Designing a minibinder for the ATP synthase epsilon chain

The target is the ATP synthase epsilon chain of Dolosicoccus paucivorans.

Target sequence: MEQKKSKYIHVQIFSPQGLIYDDFAYSCHVESVIGGMTLLPNHAPILIALAIDAVKVTRKDHRDQDKVDFIAVNGGVLEMRHNRIEIVSNSAINAKDIDEAKVAVEKQRAQEQLEDAKATNDKVAFKRAQISLERAINMLNVSNKR

Starting binder sequence: MEKLTDEEARLAIKIAKLLAQAKSEEERKELAKILIEGGGEWVIKALKKIAEEGPGEDREIAIKALKILEQ

Structure prediction before any mutation:
Amino acid sequence: MEQKKSKYIHVQIFSPQGLIYDDFAYSCHVESVIGGMTLLPNHAPILIALAIDAVKVTRKDHRDQDKVDFIAVNGGVLEMRHNRIEIVSNSAINAKDIDEAKVAVEKQRAQEQLEDAKATNDKVAFKRAQISLERAINMLNVSNKR
Amino acid sequence: MEKLTDEEARLAIKIAKLLAQAKSEEERKELAKILIEGGGEWVIKALKKIAEEGPGEDREIAIKALKILEQ
């Protein structure tokens, strides 16, 4: 009764700017809209709606040492099948590529836009500002995890 | 000047395929909400261009996805 199982998941994260992440992993942890979950090799096919949060990829480097990668995913969809995880997002960035100073400015701008939207009772601008603020906070949190 | 990079075209088709894989109308609407309404207007533009100018198989995928998104 030998089980034929892969030890690895191929994880790819796609955005309009290109391929953000491409590596092989022992596990991939995500925050779905209904809670956190960790995907392991040989998981059944699944489709997951992702929250604005981090994707955590655990892997081994060539010297068999544990390595963890964090990717900020500002909303997206994960599909897993046949030991492949493909994440599609309109906005994703590897933690190591995040410019914290730039994101801090974006966060401040989003806060100001939120206040302006409240003052003018502009519901559309308010929702946009909320999303922008949430994305900026996510990127700052993720950049601190590297 | 609309340029459709290879990466954008591939991603737009991948999104179109995800929409087609949805098991229910409710799941499809949730996926569209996440992928299109959250800054994904470029996806609609890309799919329209693929439907007009793309290879036959991608063209059909794009047309089906556009019909889904127009609901």
């Amino acid at each position: 009764m030998e089980q034929k199982k892969s030890k690895y998941i191929h994880v790819q994260i796609f955005s309009p700017q290109g391929l953000i992440y491409d590596d092989f992993a022992y596990s991939c942890h995500v925050e779905s809209v209904i809670g956190g979950m960790t995907l392991l090799p040989n998981h059944a096919p699944i489709l997951i709606a992702l929250a604005i949060d981090a994707v955590k990829v655990t892997r081994k480097d060539h010297r068999d040492q544990d390595k963890v990668d964090f990717i900020a995913v500002n909303g997206g969809v994960l599909e897993m099948r046949h030991n492949r995880i493909e994440i599609v997002s309109n906005s994703a960035i590897n933690a190591k590529d995040i410019d914290e100073a730039k994101v801090a400015v974006e966060k401040q701008r989003a806060q100001e836009q939120l206040e302006d939207a409240k003052a003018t009772n502009d519901k559309v601008a308010f929702k946009r500002a909320q999303i922008s603020l949430e994305r900026a906070i996510n990127m700052l949190n993720v950049s601190n995890k590297r | 000047m609309e340029k459709l990079t290879d990466e954008e075209a591939r991603l737009a088709i991948k999104i179109a395929k995800l929409l087609a894989q949805a098991k229910s109308e409710e799941e499809r609407k949730e996926l569209a909400k996440i992928l299109i309404e959250g800054g994904g207007e470029w996806v609609i533009k890309a799919l329209k261009k693929i439907a007009e100018e793309g290879p036959g198989e991608d063209r059909e995928i794009a047309i089906k996805a556009l019909k889904i998104l127009e609901q």

All structures and binding effects described here are computed predictions, not laboratory measurements.

Problem: The starting design is the baseline, and its Leu11, in helix 1, rests against the target's Phe14, Ser15, Pro16 and Val88. Which direction does predicted binding move with L11Y?

Solution: Sharply upward, and this candidate becomes the baseline. Tyr11 keeps those contacts, reaches the target's Ser89 and Asn90, and hydrogen-bonds to both, although binder Trp42 loses its bond to Asn90. The likely benefit is a flat ring that fills this site better than leucine.

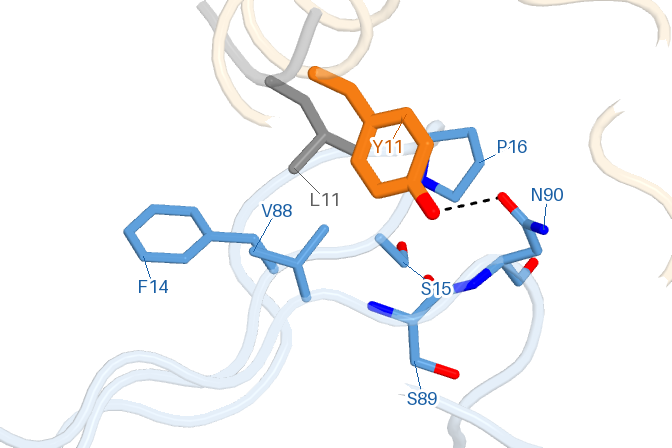
L11Y, with the old side chain in gray, the new in orange, and target Phe14, Ser15, Pro16, Val88, Ser89 and Asn90 in blue. Here and below, any dashes link polar atoms that lie close in one sampled model; the text goes by what most predictions agree on, which may be fewer bonds.

Problem: The binder's Gly38, in a loop, makes a backbone hydrogen bond to the target's Arg135. What does G38N do to the modelled interaction?

Solution: It loosens it. Asn38 meets the target's Gly75 instead, and binder Leu35 loses hold of target Val88 and Asn90. The loop may need a backbone shape that comes most easily to glycine.

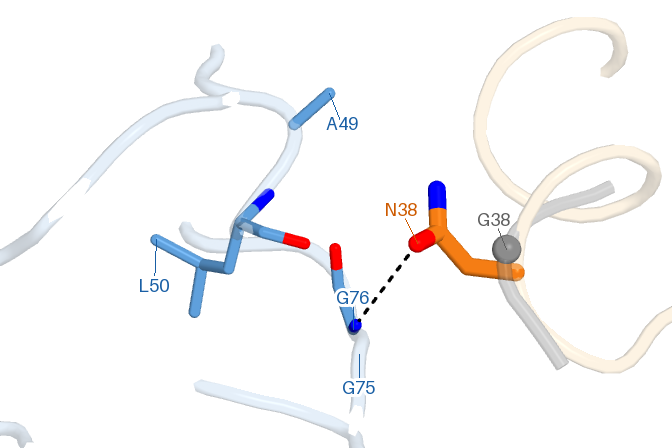
G38N near target Ala49, Leu50, Gly75 and Gly76, with the old binder overlaid on the new pose.

Problem: The binder's Ile15, in helix 1, only grazes the target's Val88 and Asn90. Would swapping in I15T be an upgrade for predicted binding?

Solution: No, a downgrade. Thr15 still brushes Val88, but binder Gly38 loses its bond to target Arg135. A smaller, polar side chain may give less support to the hydrophobic residues around it.

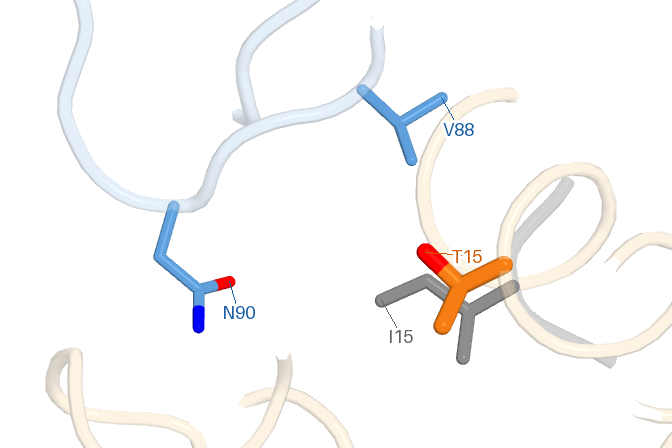
I15T beside target Val88 and Asn90.

Problem: The binder's Leu31, in helix 2, lies against the target's Leu47 and Val77. Does L31G help or harm predicted binding?

Solution: It harms it badly. Gly31 hardly reaches the target's Ala49, the binder changes position, and its Tyr11 leaves target Phe14 and Ser15. New salt bridges to target Glu79 do not compensate. Glycine probably both empties a hydrophobic contact and weakens the helix.

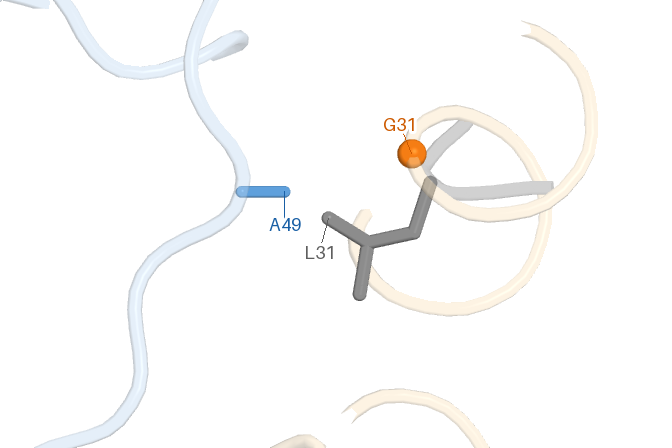
L31G near target Ala49, with the old binder overlaid on the new pose.

Problem: The binder's Leu35, in helix 2, covers the target's Val77 and Val88 and makes a backbone hydrogen bond to Asn90. Which way does computed binding move with L35P?

Solution: Steeply downward. Pro35 has no lasting contact with the target, and binder Tyr11 loses its contact with Phe14 and its bond to Ser89. Proline probably distorts the helix while leaving the valines uncovered.

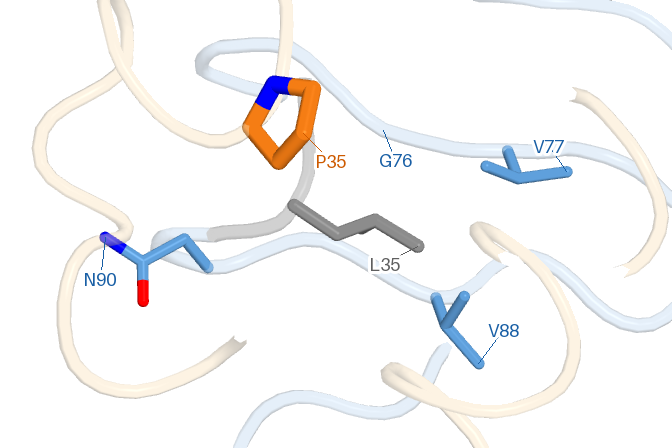
L35P with target Gly76, Val77, Val88 and Asn90.

Problem: The binder's Trp42, in helix 3, sits against the target's Pro16. What does W42K do to the predicted interaction?

Solution: It loosens it. Lys42 finds no stable partner on the target, and binder Gly38 loses its bond to Arg135. A flexible, charged chain seems a poor substitute for tryptophan's broad rings.

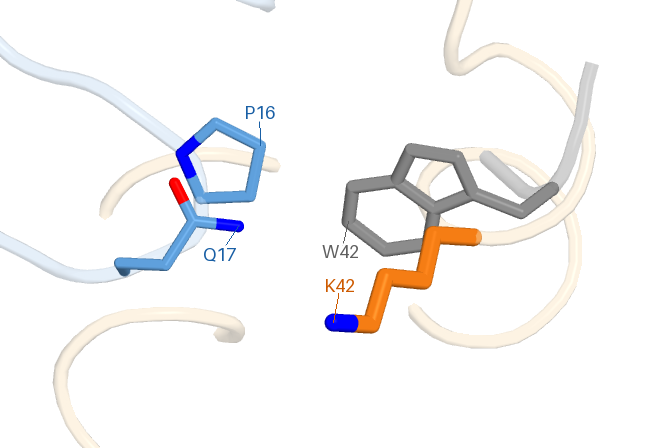
W42K near target Pro16 and Gln17.

Problem: The binder's Tyr11 spans the target's Phe14, Ser15, Pro16, Val88, Ser89 and Asn90, hydrogen-bonding to the last two. Would Y11H be an upgrade for modelled binding?

Solution: No, more of a wash, so Tyr11 stays. His11 touches the target's Ser15, Pro16 and Ser89 and hydrogen-bonds to Asn90 and the Ser15 backbone. A smaller ring apparently serves too, perhaps because its polar contacts offset the lost packing.

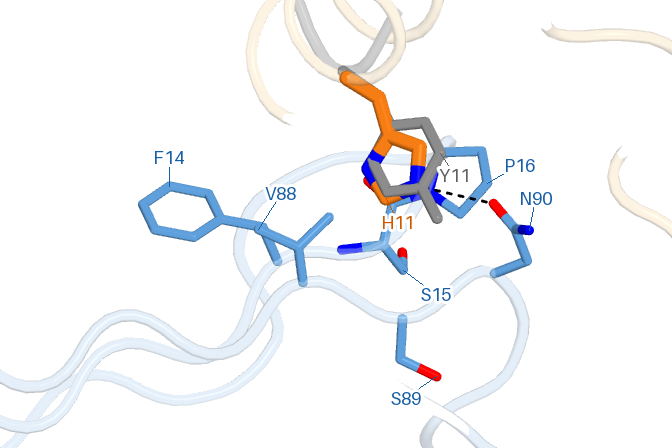
Y11H among target Phe14, Ser15, Pro16, Val88, Ser89 and Asn90.

Problem: The binder's Gly40, in the loop before helix 3, makes only glancing contact with the target's Asn90. Does G40F help or harm computed binding?

Solution: It harms it greatly. Phe40 settles against Asn90, but binder Tyr11, Ile34 and Leu35 lose packing against target Asn90, Gly76 and Val88, respectively. The bulky ring probably reshapes the loop at its neighbors' expense.

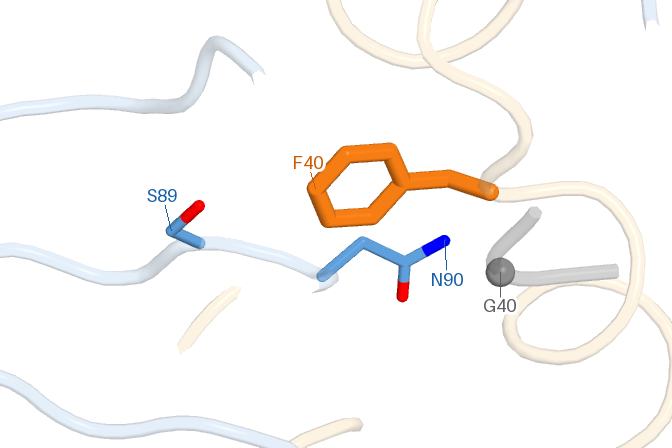
G40F beside target Ser89 and Asn90.

Problem: The binder's Tyr11 hydrogen-bonds to the target's Ser89 and Asn90. Which direction does predicted binding move with Y11F, which removes its hydroxyl?

Solution: Nowhere; it stays about flat, and the baseline keeps tyrosine. Phe11 touches the same target residues without the hydrogen bonds. Since tyrosine, histidine and phenylalanine fare alike, the aromatic ring probably matters more than any polar group on it.

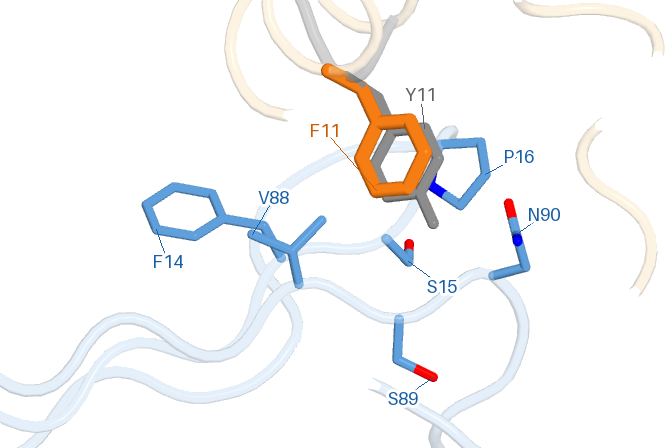
Y11F among target Phe14, Ser15, Pro16, Val88, Ser89 and Asn90.

Problem: The binder's Leu18, in helix 1, leans on the target's Val77 and Val88. What does L18F do to the modelled interaction?

Solution: It loosens it. Phe18 keeps both valines and adds the target's Leu47 and Glu79, while binder Glu27 parts from Leu47. The ring may crowd a space that leucine already fills well.

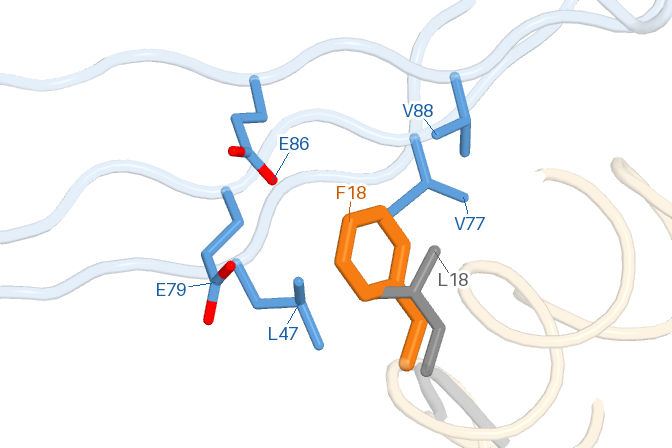
L18F with target Leu47, Val77, Glu79, Glu86 and Val88.

Problem: The binder's Lys14, in helix 1, lies along the target's Phe14 and Val88 and forms a salt bridge with Glu86. Would K14A be an upgrade for predicted binding?

Solution: No, a large downgrade. The binder moves, leaving Ala14 against target Val77 and pulling Tyr11 off target Phe14 and Ser15. Binder Arg10 takes over the bridge to Glu86 without rescuing the candidate. Lysine likely anchors this helix through both its long carbon chain and its charge.

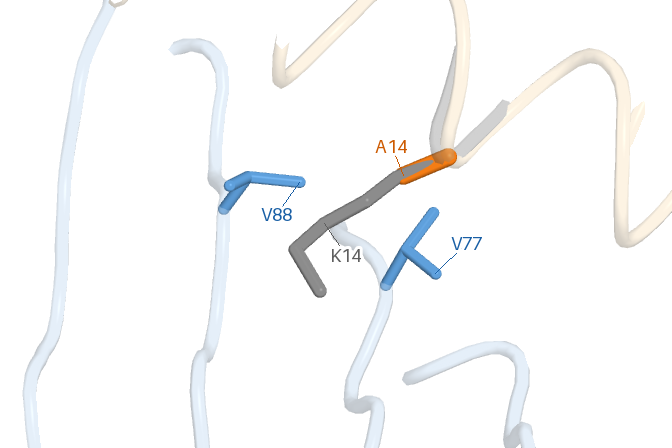
K14A near target Val77 and Val88, with the old binder overlaid on the new pose.

Problem: The binder's Leu35 contacts the target's Val77 and Val88, with its backbone bonded to Asn90. Does L35K help or harm modelled binding?

Solution: It harms it severely. Lys35 keeps no consistent target contact, the binder is displaced, and its Leu31 leaves target Val77. Lysine suits helices, so the likely trouble is a charge facing a hydrophobic patch.

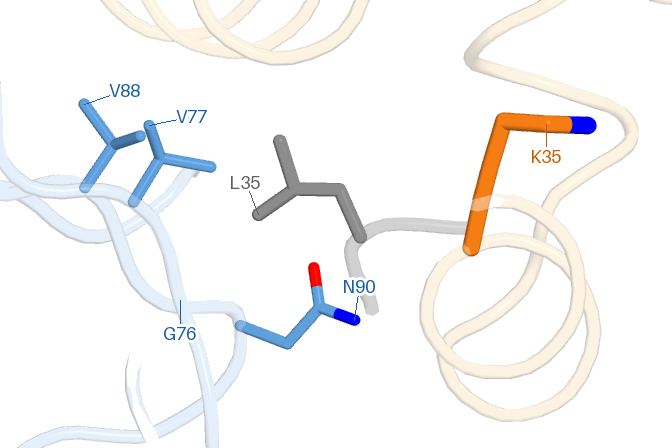
L35K with target Gly76, Val77, Val88 and Asn90.

Problem: Which way does computed binding move with L35Y, which puts a ring where the binder's leucine meets those same target valines?

Solution: Downward, though less than with proline or lysine. Tyr35 keeps leucine's contacts and adds hydrogen bonds to the backbones of both valines, but binder Glu27 and Leu31 lose target Leu47. The ring may preserve the hydrophobic contact while being too large for helix 2 to sit as before.

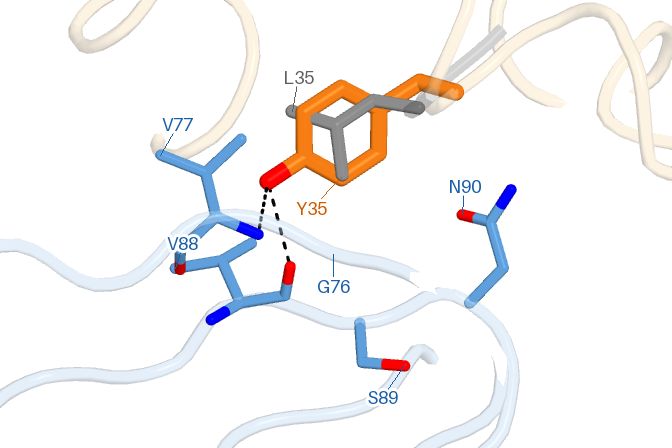
L35Y with target Gly76, Val77, Val88, Ser89 and Asn90.

Problem: The binder's Trp42 rests on the target's Pro16. What does W42Y do to the predicted interaction?

Solution: It loosens it a great deal, even more than lysine does. Tyr42 still touches Pro16, so the contacts do not explain the drop. Tryptophan's particular size and shape may matter, perhaps within the binder's own fold.

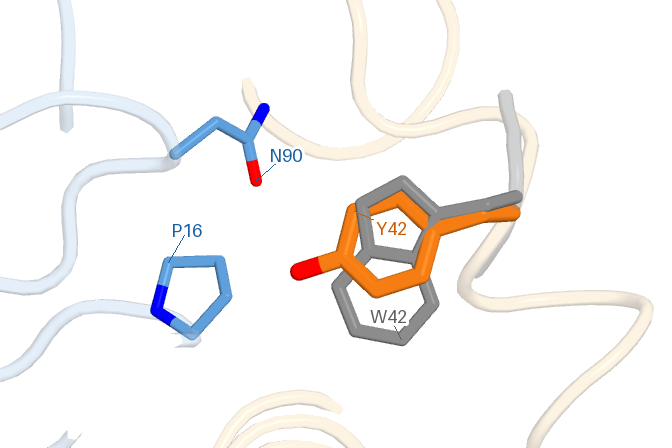
W42Y near target Pro16 and Asn90.

Problem: The binder's Ile34, in helix 2, touches the target's Ala49, Gly76 and Val77. Would I34L be an upgrade for computed binding?

Solution: No, a downgrade. Leu34 keeps Ala49 and Val77 but loses Gly76, and binder Gly38 loses its bond to target Arg135. The two side chains are the same size, so isoleucine's branch near the backbone probably fits this surface better.

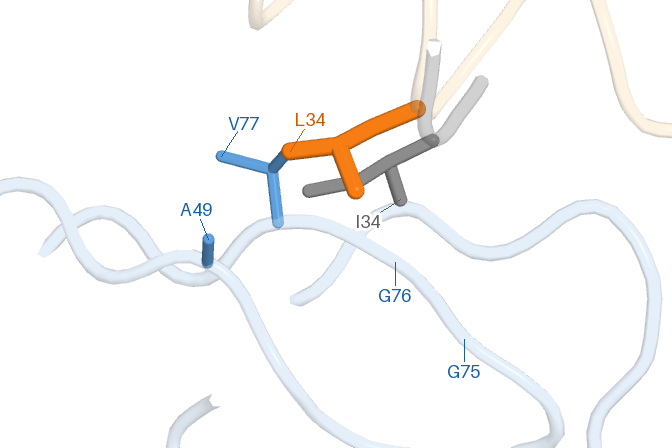
I34L against target Ala49, Gly75, Gly76 and Val77.

Problem: The binder's Gly39, in the loop after helix 2, lightly brushes the target's Asn90 and Arg135. Does G39Y help or harm predicted binding?

Solution: It harms it badly. Tyr39 lies against Asn90, and binder Glu27 loses target Leu47. These small changes hardly explain so large a fall, but the loop may need glycine's flexibility here too.

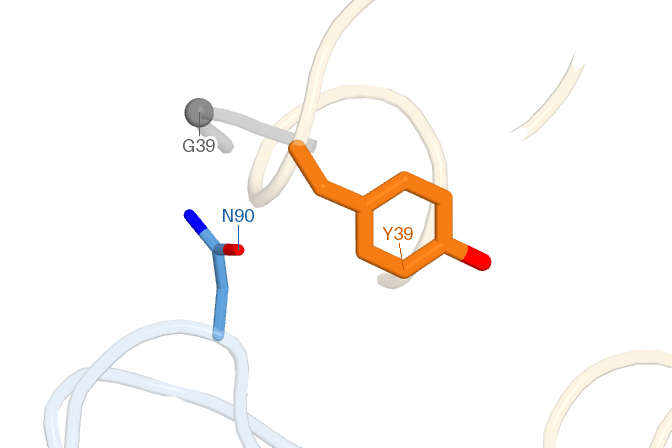
G39Y beside target Asn90.

Problem: The binder's Glu27, in helix 2, sits against the target's Leu47. Which direction does modelled binding move with E27F?

Solution: Upward, and this candidate becomes the baseline, carrying both L11Y and E27F. Phe27 lies on Leu47, while binder Leu31 gives up its contact there. A nonpolar ring is probably a better cover for leucine than a charged carboxylate.

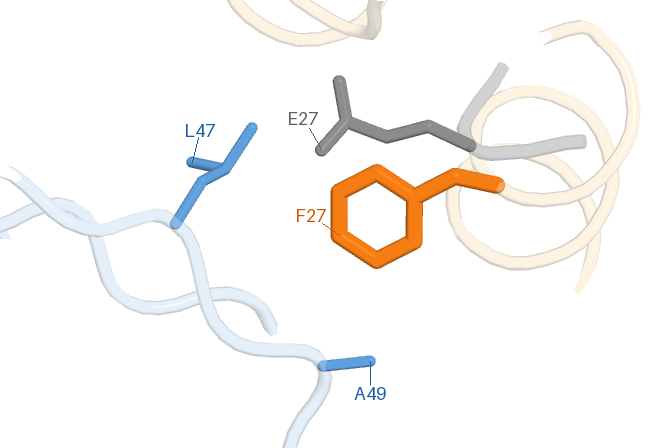
E27F with target Leu47 and Ala49.

Problem: With Phe27 in place, the binder's Leu18 still meets the target's Val77 and Val88. What does L18F do to the predicted interaction in this baseline?

Solution: It loosens it again. Phe18 once more adds the target's Leu47 and Glu79, this time with no contact lost elsewhere. The contacts do not explain the decline, though the repeat suggests that the ring itself fits poorly.

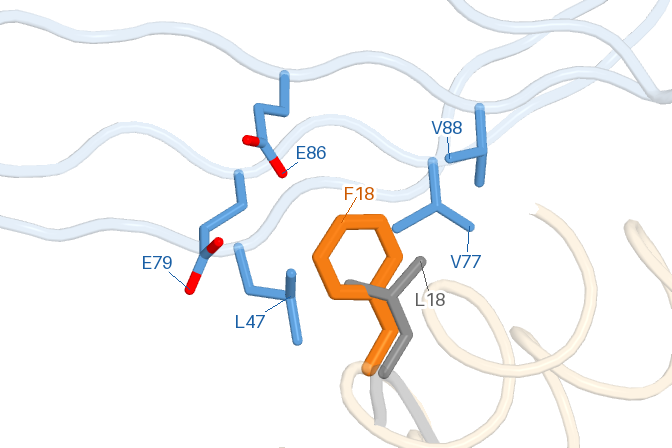
L18F with target Leu47, Val77, Glu79, Glu86 and Val88.

The best design overall carries L11Y and E27F. It is predicted to bind far better than the starting design, with a confidently modelled interface.

Final binder sequence: MEKLTDEEARYAIKIAKLLAQAKSEEFRKELAKILIEGGGEWVIKALKKIAEEGPGEDREIAIKALKILEQ

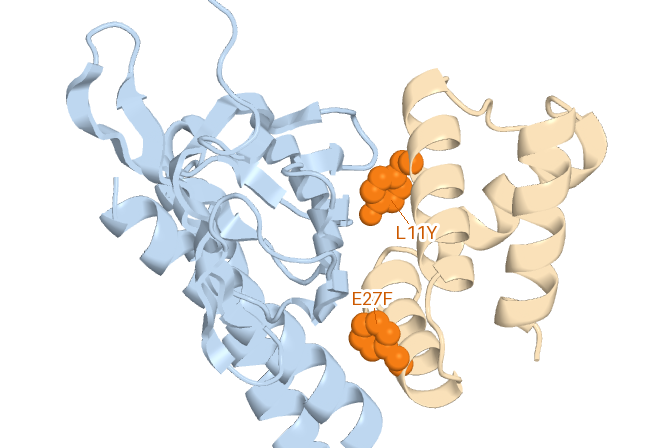
The final complex, with the target in pale blue, the binder in pale orange and the side chains that differ from the start as orange spheres.

For this target, the predictions favor an aromatic ring at binder position 11, in the site lined by target Pro16, Ser89 and Asn90, and phenylalanine over glutamate at position 27, against target Leu47. They favor aliphatic side chains over the hydrophobic patch around target Val77, Val88 and Ala49: leucine at binder positions 18, 31 and 35, and isoleucine at 34, with Ile15 alongside. Binder Lys14 is favored where it can pair with target Glu86, and Trp42 beside target Pro16.

The predictions disfavor larger rings at binder positions 18 and 35, charge or proline at 35, and trimming the side chains at 14, 31 or 42. Glycine fares better than the replacements tried at loop positions 38, 39 and 40. Throughout, a close fit that preserves neighboring contacts appears to count for more than extra contacts or hydrogen bonds.